Designing an antibody against the DNA-binding protein Ner

The surface that this antibody covers on the DNA-binding protein Ner is built from helices and the loops between them. It mixes positively charged lysines and arginines with small polar side chains, a histidine and some hydrophobic residues.

Target sequence: MSLNKRDMAREDIVAELKKRKISLRSLGRQNGLSPHTLKNALDKSYRNGEIIIAKALGMKPEDVWPSRYQSFHNAA

Starting antibody Fv: VH: QVQLVQSGAEVKKPGASVKVSCKASGYTGNNFDIHWVRQAPGQGLEWMGWIFMANGNTNYAQKVQGRVTMTADTSTSTAYMDLRSLRSDDTAVYYCAREDDFSPIDVWGQGTTVTVSS VL: DIVMTQTPLSLSVTPGQPASISCKSSQSLLDPNGTNLLYWYLQKPGQPPQLLIYEASNRFSGVPDRFSGSGSGTDFTLKISRVEAEDVGIYYCMQDIRTPITFGQGTKVEIK

Co-folded model of the target and the binder:
């Protein structure tokens, strides 16, 4: 991907969920987690939370947070 | 400031229903939960359920499942809790409280006393 | 359901002395990110509950620094370093890791 591809802003992720009438609380509960667990993925790498949130957005995790999934950087 | 204001006290007979309101002010939008928690006289706190204001989705405690309906009016930012087939052990103070993705259950309404007596 | 057990259920404290309240849960309250979903509330006479401590150890805004929370997993403690008259009431622990939300039985704190 281009070096210009950027992570979605926290505010944009939250806004997209709001448009769908989905809360991070409800996603957590539906996936056997606490209502406050998934918000951690907005602040730091958390693979399972990233997968859950991205699925709710209709996106791949690597398209929501490109900086966390660059295999070139991970191989270094 | 963020506030929850509840409807006034109710006196009911067994078998009746009660509908308590909880108006939220100082919020932008409707992306939060309202929890309902009750407290019988001299007793502890008992969670009854939550409603997500944005979509009306609910989760009810098993003890009240089938007798409770929680609803939301997004145009007025008001949540309602309707408890049917009242029994004397439903006598309690009923509280609403809010939670959102980034805030714990931090703001509580003033409480609504519901007395069920013959 | 996660059972929350408080001890003691009642505490009579001389003003200015410390108080300590224990809360034990039947299951771990620790989430996958290392956060304990444990909360402490004070219910003063005639008032709704008010949040004191969130996520086991964080004081809520406006709460005096004489209140502190500690513990992890299943064992938690609320401490009041110097009890004052306005601290009278019933203290509850609460878990929010799993529905249904459950509370401890409450600990009544009185001044003697």
């Amino acid at each position: 991907m281009s070096l210009n591809k950027r992570d979605m802003a926290r505010e944009d992720i939250v806004a997209e969920l709001k448009k769908r009438k989905i809360s991070l609380r409800s996603l957590g509960r539906q996936n056997g987690l606490s209502p406050h667990t998934l918000k951690n993925a907005l602040d730091k790498s958390y693979r399972n939370g990233e997968i859950i949130i991205a699925k709710a957005l209709g996106m791949k995790p690597e398209d929501v947070w490109p900086s966390r999934y660059q295999s070139f950087h991970n191989a270094a | 400031q963020v506030q929850l204001v509840q409807s006034g006290a109710e006196v009911k007979k067994p078998g009746a229903s009660v509908k308590v309101s909880c108006k939220a002010s100082g919020y932008t939008g409707n992306n939060f939960d309202i929890h309902w928690v009750r407290q019988a006289p001299g007793q502890g706190l008992e969670w009854m359920g939550w409603i997500f204001m944005a979509n009306g989705n609910t989760n009810y405690a098993q003890k009240v499942q089938g007798r409770v309906t929680m609803t939301a009016d997004t145009s007025t930012s008001t949540a309602y809790m309707d408890l049917r087939s009242l029994r004397s052990d439903d006598t309690a103070v009923y509280y609403c409280a809010r939670e959102d993705d980034f805030s714990p259950i931090d703001v509580w309404g003033q409480g609504t006393t519901v007395t069920v007596s013959s | 359901d996660i059972v929350m057990t408080q001890t003691p259920l009642s505490l009579s404290v001389t003003p200015g002395q410390p108080a300590s309240i224990s809360c034990k849960s039947s299951q771990s309250l620790l989430d996958p990110n290392g956060t304990n979903l444990l909360y402490w509330y004070l219910q003063k006479p005639g008032q709704p509950p008010q949040l004191l401590i969130y996520e086991a150890s964080n004081r809520f805004s406006g709460v005096p620094d004489r209140f502190s929370g500690s513990g992890s997993g299943t064992d938690f403690t609320l401490k009041i370093s110097r009890v004052e008259a306005e601290d009278v009431g019933i203290y509850y622990c609460m878990q929010d890791i799993r529905t249904p939300i459950t509370f401890g039985q409450g600990t009544k704190v009185e001044i003697k």

Antibody residues carry H: for the heavy chain or L: for the light chain and are numbered sequentially along each; residues without a prefix belong to Ner. Every structure here is predicted, and every outcome is computed from those structures rather than measured. Each mutant is made from the best design so far and compared with it.

H:Asp101, in CDR-H3, lies against Ser23 and Leu24, hydrogen-bonds to the backbone of Leu24 and Arg25, and forms a salt bridge with Arg25. What does H:D101N do?

Result: The mutation is predicted to diminish binding greatly, and the antibody can no longer be placed reliably on Ner. Asparagine has nearly the shape of aspartate, which suggests that the negative charge matters.

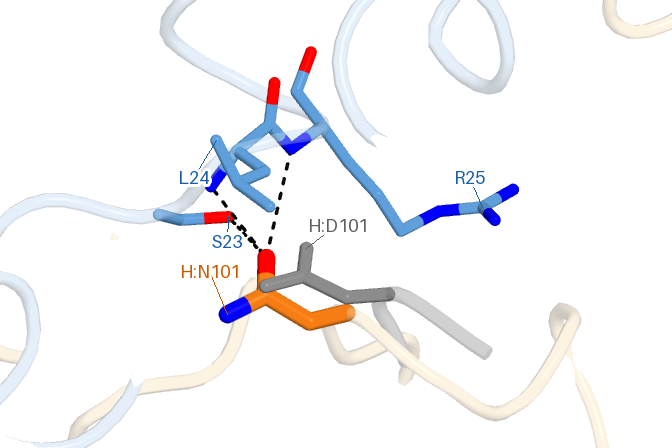
H:D101N beside Ser23, Leu24 and Arg25, with the old side chain gray, the new one orange and target residues blue. Here and below, any dashes link polar atoms that lie close in one sampled model; some don't hold up in repeat predictions, and the text doesn't count them.

H:Asp33, in CDR-H1, forms salt bridges with Arg25 and Arg29, while H:Phe52, in CDR-H2, rests on Ser23. How does H:D33Q/H:F52Y fare?

Result: The modelled interaction gets much weaker, leaving no dependable complex to inspect. Glutamine cannot balance the arginines' charge, a plausible cause, although the added tyrosine hydroxyl may contribute.

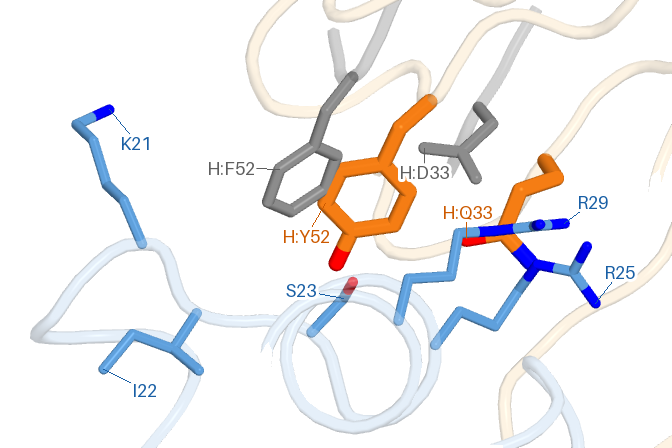
H:D33Q/H:F52Y with Lys21, Ser23, Arg25 and Arg29.

Also in CDR-H2, H:Trp50 leans on Arg29 and H:Ala54 grazes Lys21. What if both change along with the arginine-pairing H:Asp33, in H:D33Y/H:W50F/H:A54G?

Result: This is expected to hurt badly, and the binding geometry becomes uncertain. Arg29 may suffer from losing both a charged partner and a broad ring, but the mutations cannot be judged separately.

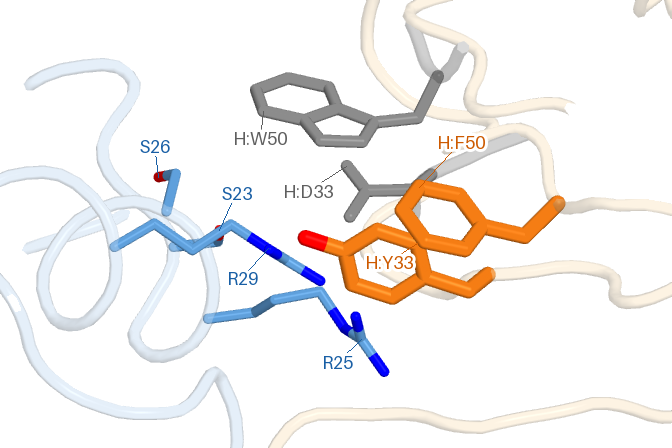
H:D33Y/H:W50F near Ser23, Arg25 and Arg29.

L:Ile97, in CDR-L3, sits against Ser34 in a loop of Ner. How does a polar ring serve there, in L:I97H?

Result: The modelled interaction gets weaker. Histidine hydrogen-bonds to Ser34, but L:Leu37 loses its contact with His36. The new bonds perhaps fail to repay the disturbed packing and the cost of taking polar groups out of water.

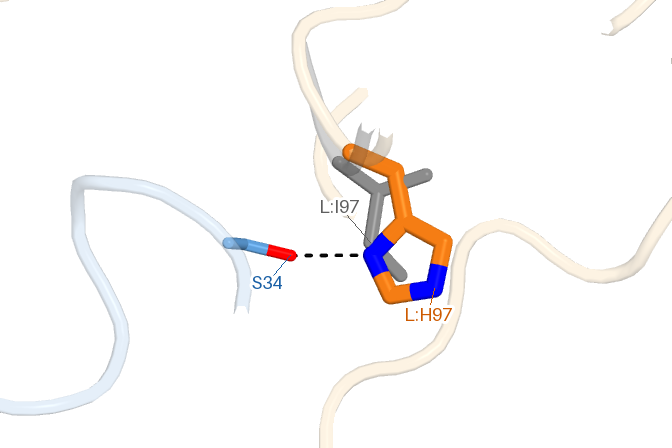
L:I97H next to Ser34.

What about H:D33Y/L:I97T, which puts tyrosine in place of the partner of Arg25 and Arg29, and threonine in place of the isoleucine on Ser34?

Result: The pair is predicted to be very damaging, and no trustworthy arrangement emerges. Every mutant lacking H:Asp33 fares poorly, which implicates its salt bridges, though none changes that residue alone.

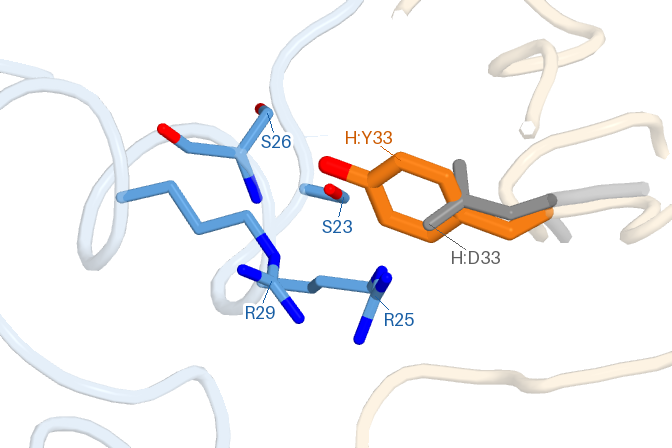
H:D33Y with Ser23, Arg25, Ser26 and Arg29.

H:Pro104, in CDR-H3, only brushes His36. What happens when it changes together with the aspartate that holds Leu24 and Arg25, in H:D101N/H:P104T?

Result: Predicted binding falls sharply, with no clear placement of the antibody. H:D101N does this by itself, so we learn only that the threonine does not rescue it.

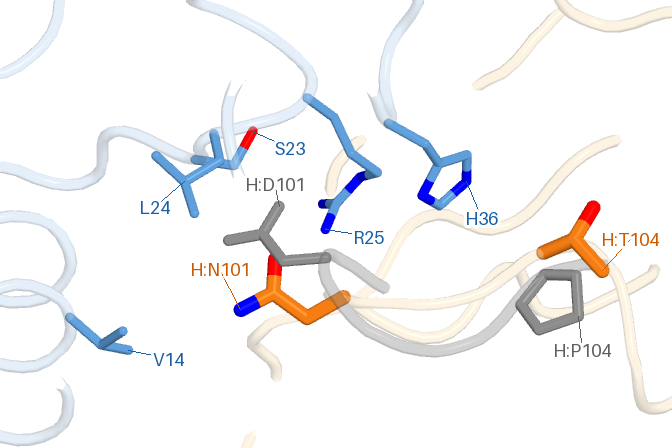
H:D101N/H:P104T laid onto the earlier design's pose, with Leu24, Arg25 and His36.

H:Phe102, in CDR-H3, nestles among Val14, Leu24, Lys39 and Leu42. L:Asp31, in CDR-L1, hydrogen-bonds to Thr37, and H:Ala54 just reaches Lys21. What follows from H:A54S/H:F102L/L:D31Y?

Result: The combination is expected to hurt greatly, and its contacts cannot be read with confidence. Leucine may fill the largely hydrophobic patch less well, or tyrosine may crowd Thr37; the cause remains open.

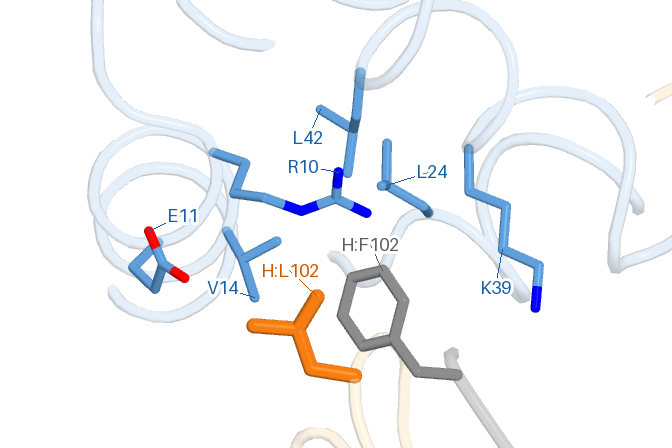
H:F102L among Val14, Leu24, Lys39 and Leu42.

H:Asp101 has the hydrophobic Leu24 for a neighbour as well as Ser23 and Arg25. How does a nonpolar replacement, H:D101V, compare?

Result: The modelled interaction is far weaker, with no settled binding mode. Valine can neither accept hydrogen bonds through its side chain nor pair with arginine, which probably explains the loss.

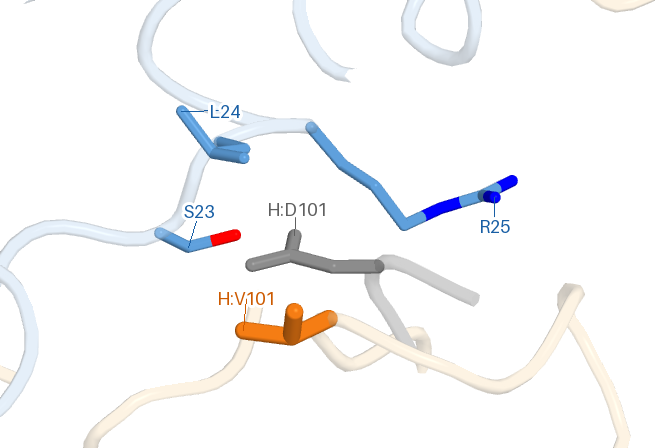
H:D101V beside Ser23, Leu24 and Arg25.

Threonine resembles valine but carries a hydroxyl. What does H:D101T do where aspartate meets the backbone of Leu24 and Arg25?

Result: It too is predicted to diminish binding severely and yields no reliable complex. With asparagine, valine and threonine all falling short, the site appears to need a carboxylate.

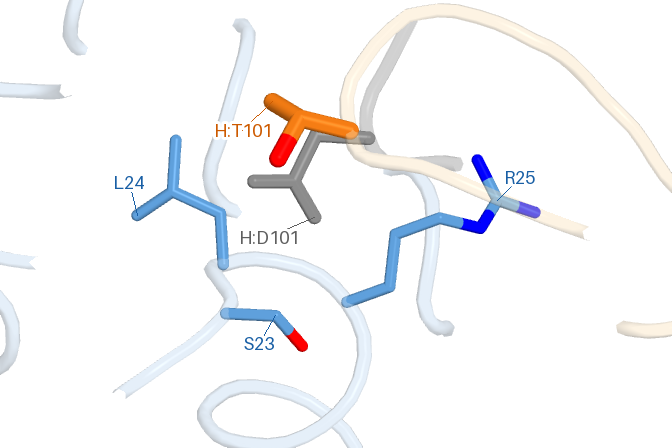
H:D101T beside Ser23, Leu24 and Arg25.

L:Leu37, in CDR-L1, touches Ser34 and His36, and L:Asp96, in CDR-L3, touches Pro35. What do you expect of L:L37D/L:D96E?

Result: This mutant is predicted to boost binding and replaces the starting antibody as the best design so far. L:Glu96 stays on Pro35 and adds a salt bridge with Arg29 and a hydrogen bond to His36, presumably thanks to its longer reach. L:Asp37 hydrogen-bonds to Ser34, and L:Tyr39 to His36, while H:Asp33 loses its packing against Arg25. Either mutation, or both, could supply the gain.

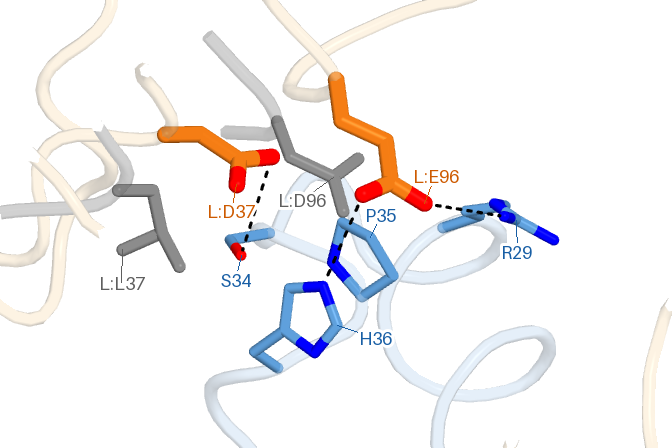
L:L37D/L:D96E with Arg29, Ser34, Pro35 and His36.

H:Asn55, in CDR-H2, lies against Lys21 and hydrogen-bonds to its backbone. What does a large aromatic do there, in H:N55W?

Result: Tryptophan is predicted to be highly damaging, and the antibody's position becomes doubtful. The ring is probably too bulky to reproduce the small amide's close approach to the backbone.

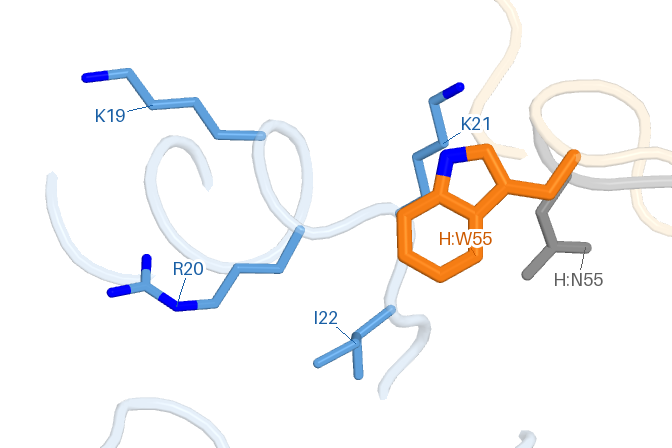
H:N55W laid onto the earlier design's pose, with Lys19, Arg20, Lys21 and Ile22.

L:Asn33, in CDR-L1, now contacts Thr37 and Tyr46. What comes of lengthening it by one methylene, with L:N33Q?

Result: The modelled interaction gets stronger, and the mutation is kept. Glutamine touches the same residues. Around His36, a backbone hydrogen bond with H:Asp101 returns while the bonds from L:Tyr39 and L:Glu96 disappear, and H:Phe102 loses touch with Leu24. These shifts do not clearly explain the gain.

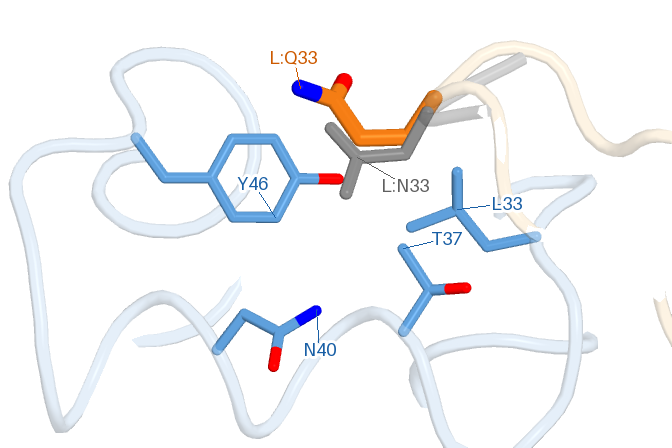
L:N33Q near Leu33, Thr37, Asn40 and Tyr46.

H:Trp50 rests on Arg29, H:Asp101 grips Leu24 and Arg25, and H:Ser103, in CDR-H3, skims His36. How does H:W50G/H:D101N/H:S103T turn out?

Result: It is expected to hurt greatly. H:Asn101 still lies on Leu24 and bonds to its backbone, but lets go of Ser23 and Arg25. Neither H:Gly50 nor H:Thr103 makes a lasting contact. H:Glu99 picks up a salt bridge with Arg25 and drops its hydrogen bond to His36. This fits a need for H:Asp101, though the missing tryptophan may also count.

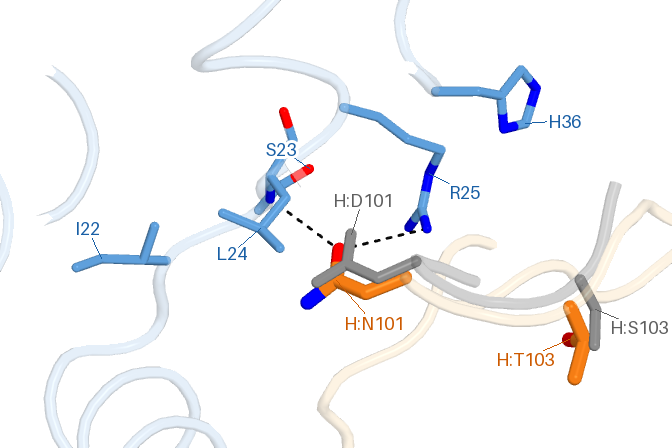
H:D101N/H:S103T with Ser23, Leu24, Arg25 and His36.

In CDR-H1, H:Asn31 lies against Lys18 and H:Phe32 hardly reaches Arg25, while on the light chain L:Asp37 hydrogen-bonds to Ser34. Where does H:N31D/H:F32M/L:D37A lead?

Result: The set is predicted to be advantageous and is carried forward. H:Asp31 adds a salt bridge with Lys18, while H:Met32 and L:Ala37 make only glancing contact. L:Thr35 settles against Ser34, and H:Asp100 loses a backbone hydrogen bond with Arg25. The new charge pair is a plausible reason, but no mutant isolates it.

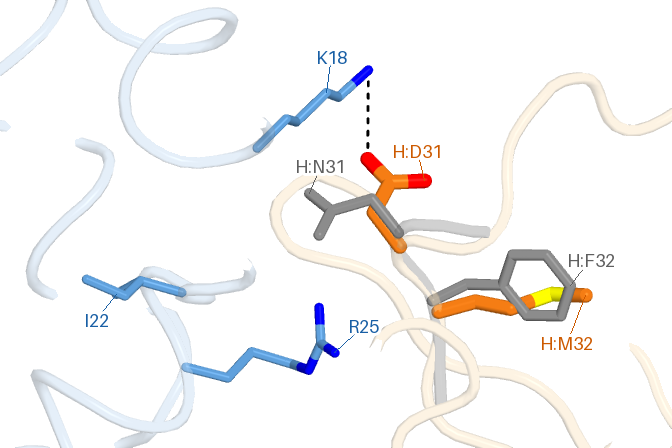
H:N31D/H:F32M with Lys18, Ile22 and Arg25.

H:Ser103 still has only a faint contact with His36. What does the larger, hydrophobic side chain of H:S103L change?

Result: Leucine is predicted to be tolerated, with binding about the same, so serine stays. It scarcely touches His36 either, suggesting that this side chain adds little to the interface.

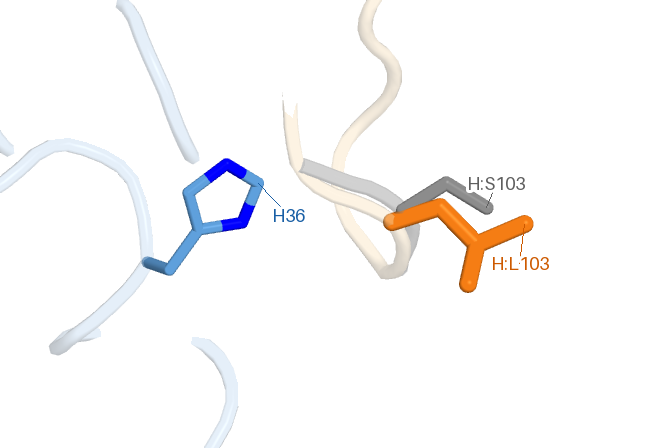
H:S103L next to His36.

The best design overall carries H:N31D/H:F32M/L:N33Q/L:L37A/L:D96E. It is predicted to bind far better than the starting antibody, and its interface is modelled with confidence.

Final sequence: VH: QVQLVQSGAEVKKPGASVKVSCKASGYTGNDMDIHWVRQAPGQGLEWMGWIFMANGNTNYAQKVQGRVTMTADTSTSTAYMDLRSLRSDDTAVYYCAREDDFSPIDVWGQGTTVTVSS VL: DIVMTQTPLSLSVTPGQPASISCKSSQSLLDPQGTNALYWYLQKPGQPPQLLIYEASNRFSGVPDRFSGSGSGTDFTLKISRVEAEDVGIYYCMQEIRTPITFGQGTKVEIK

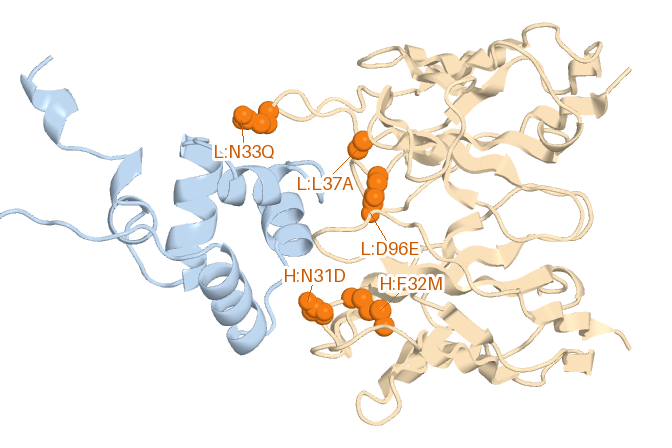
The whole final complex, with Ner pale blue, the antibody pale orange and side chains that differ from the start as orange spheres.

What, then, does Ner want from a binder? The predictions favor carboxylates facing its basic residues. The clearest case is H:Asp101, against Arg25 and the adjoining backbone. The modelled contacts also support H:Asp33 at Arg25 and Arg29, H:Glu99 and L:Glu96 at Arg29, and H:Asp31 at Lys18, although none of these is tested alone.

Around those charges, the favored design keeps aromatics at H:Trp50, H:Phe52 and H:Phe102, a small amide at H:Asn55, a longer amide at L:Gln33 and an aliphatic side chain at L:Ile97. The predictions argue against neutral replacements for H:Asp101 and probably H:Asp33, against tryptophan in place of H:Asn55, and against histidine in place of L:Ile97, even though it brings new hydrogen bonds.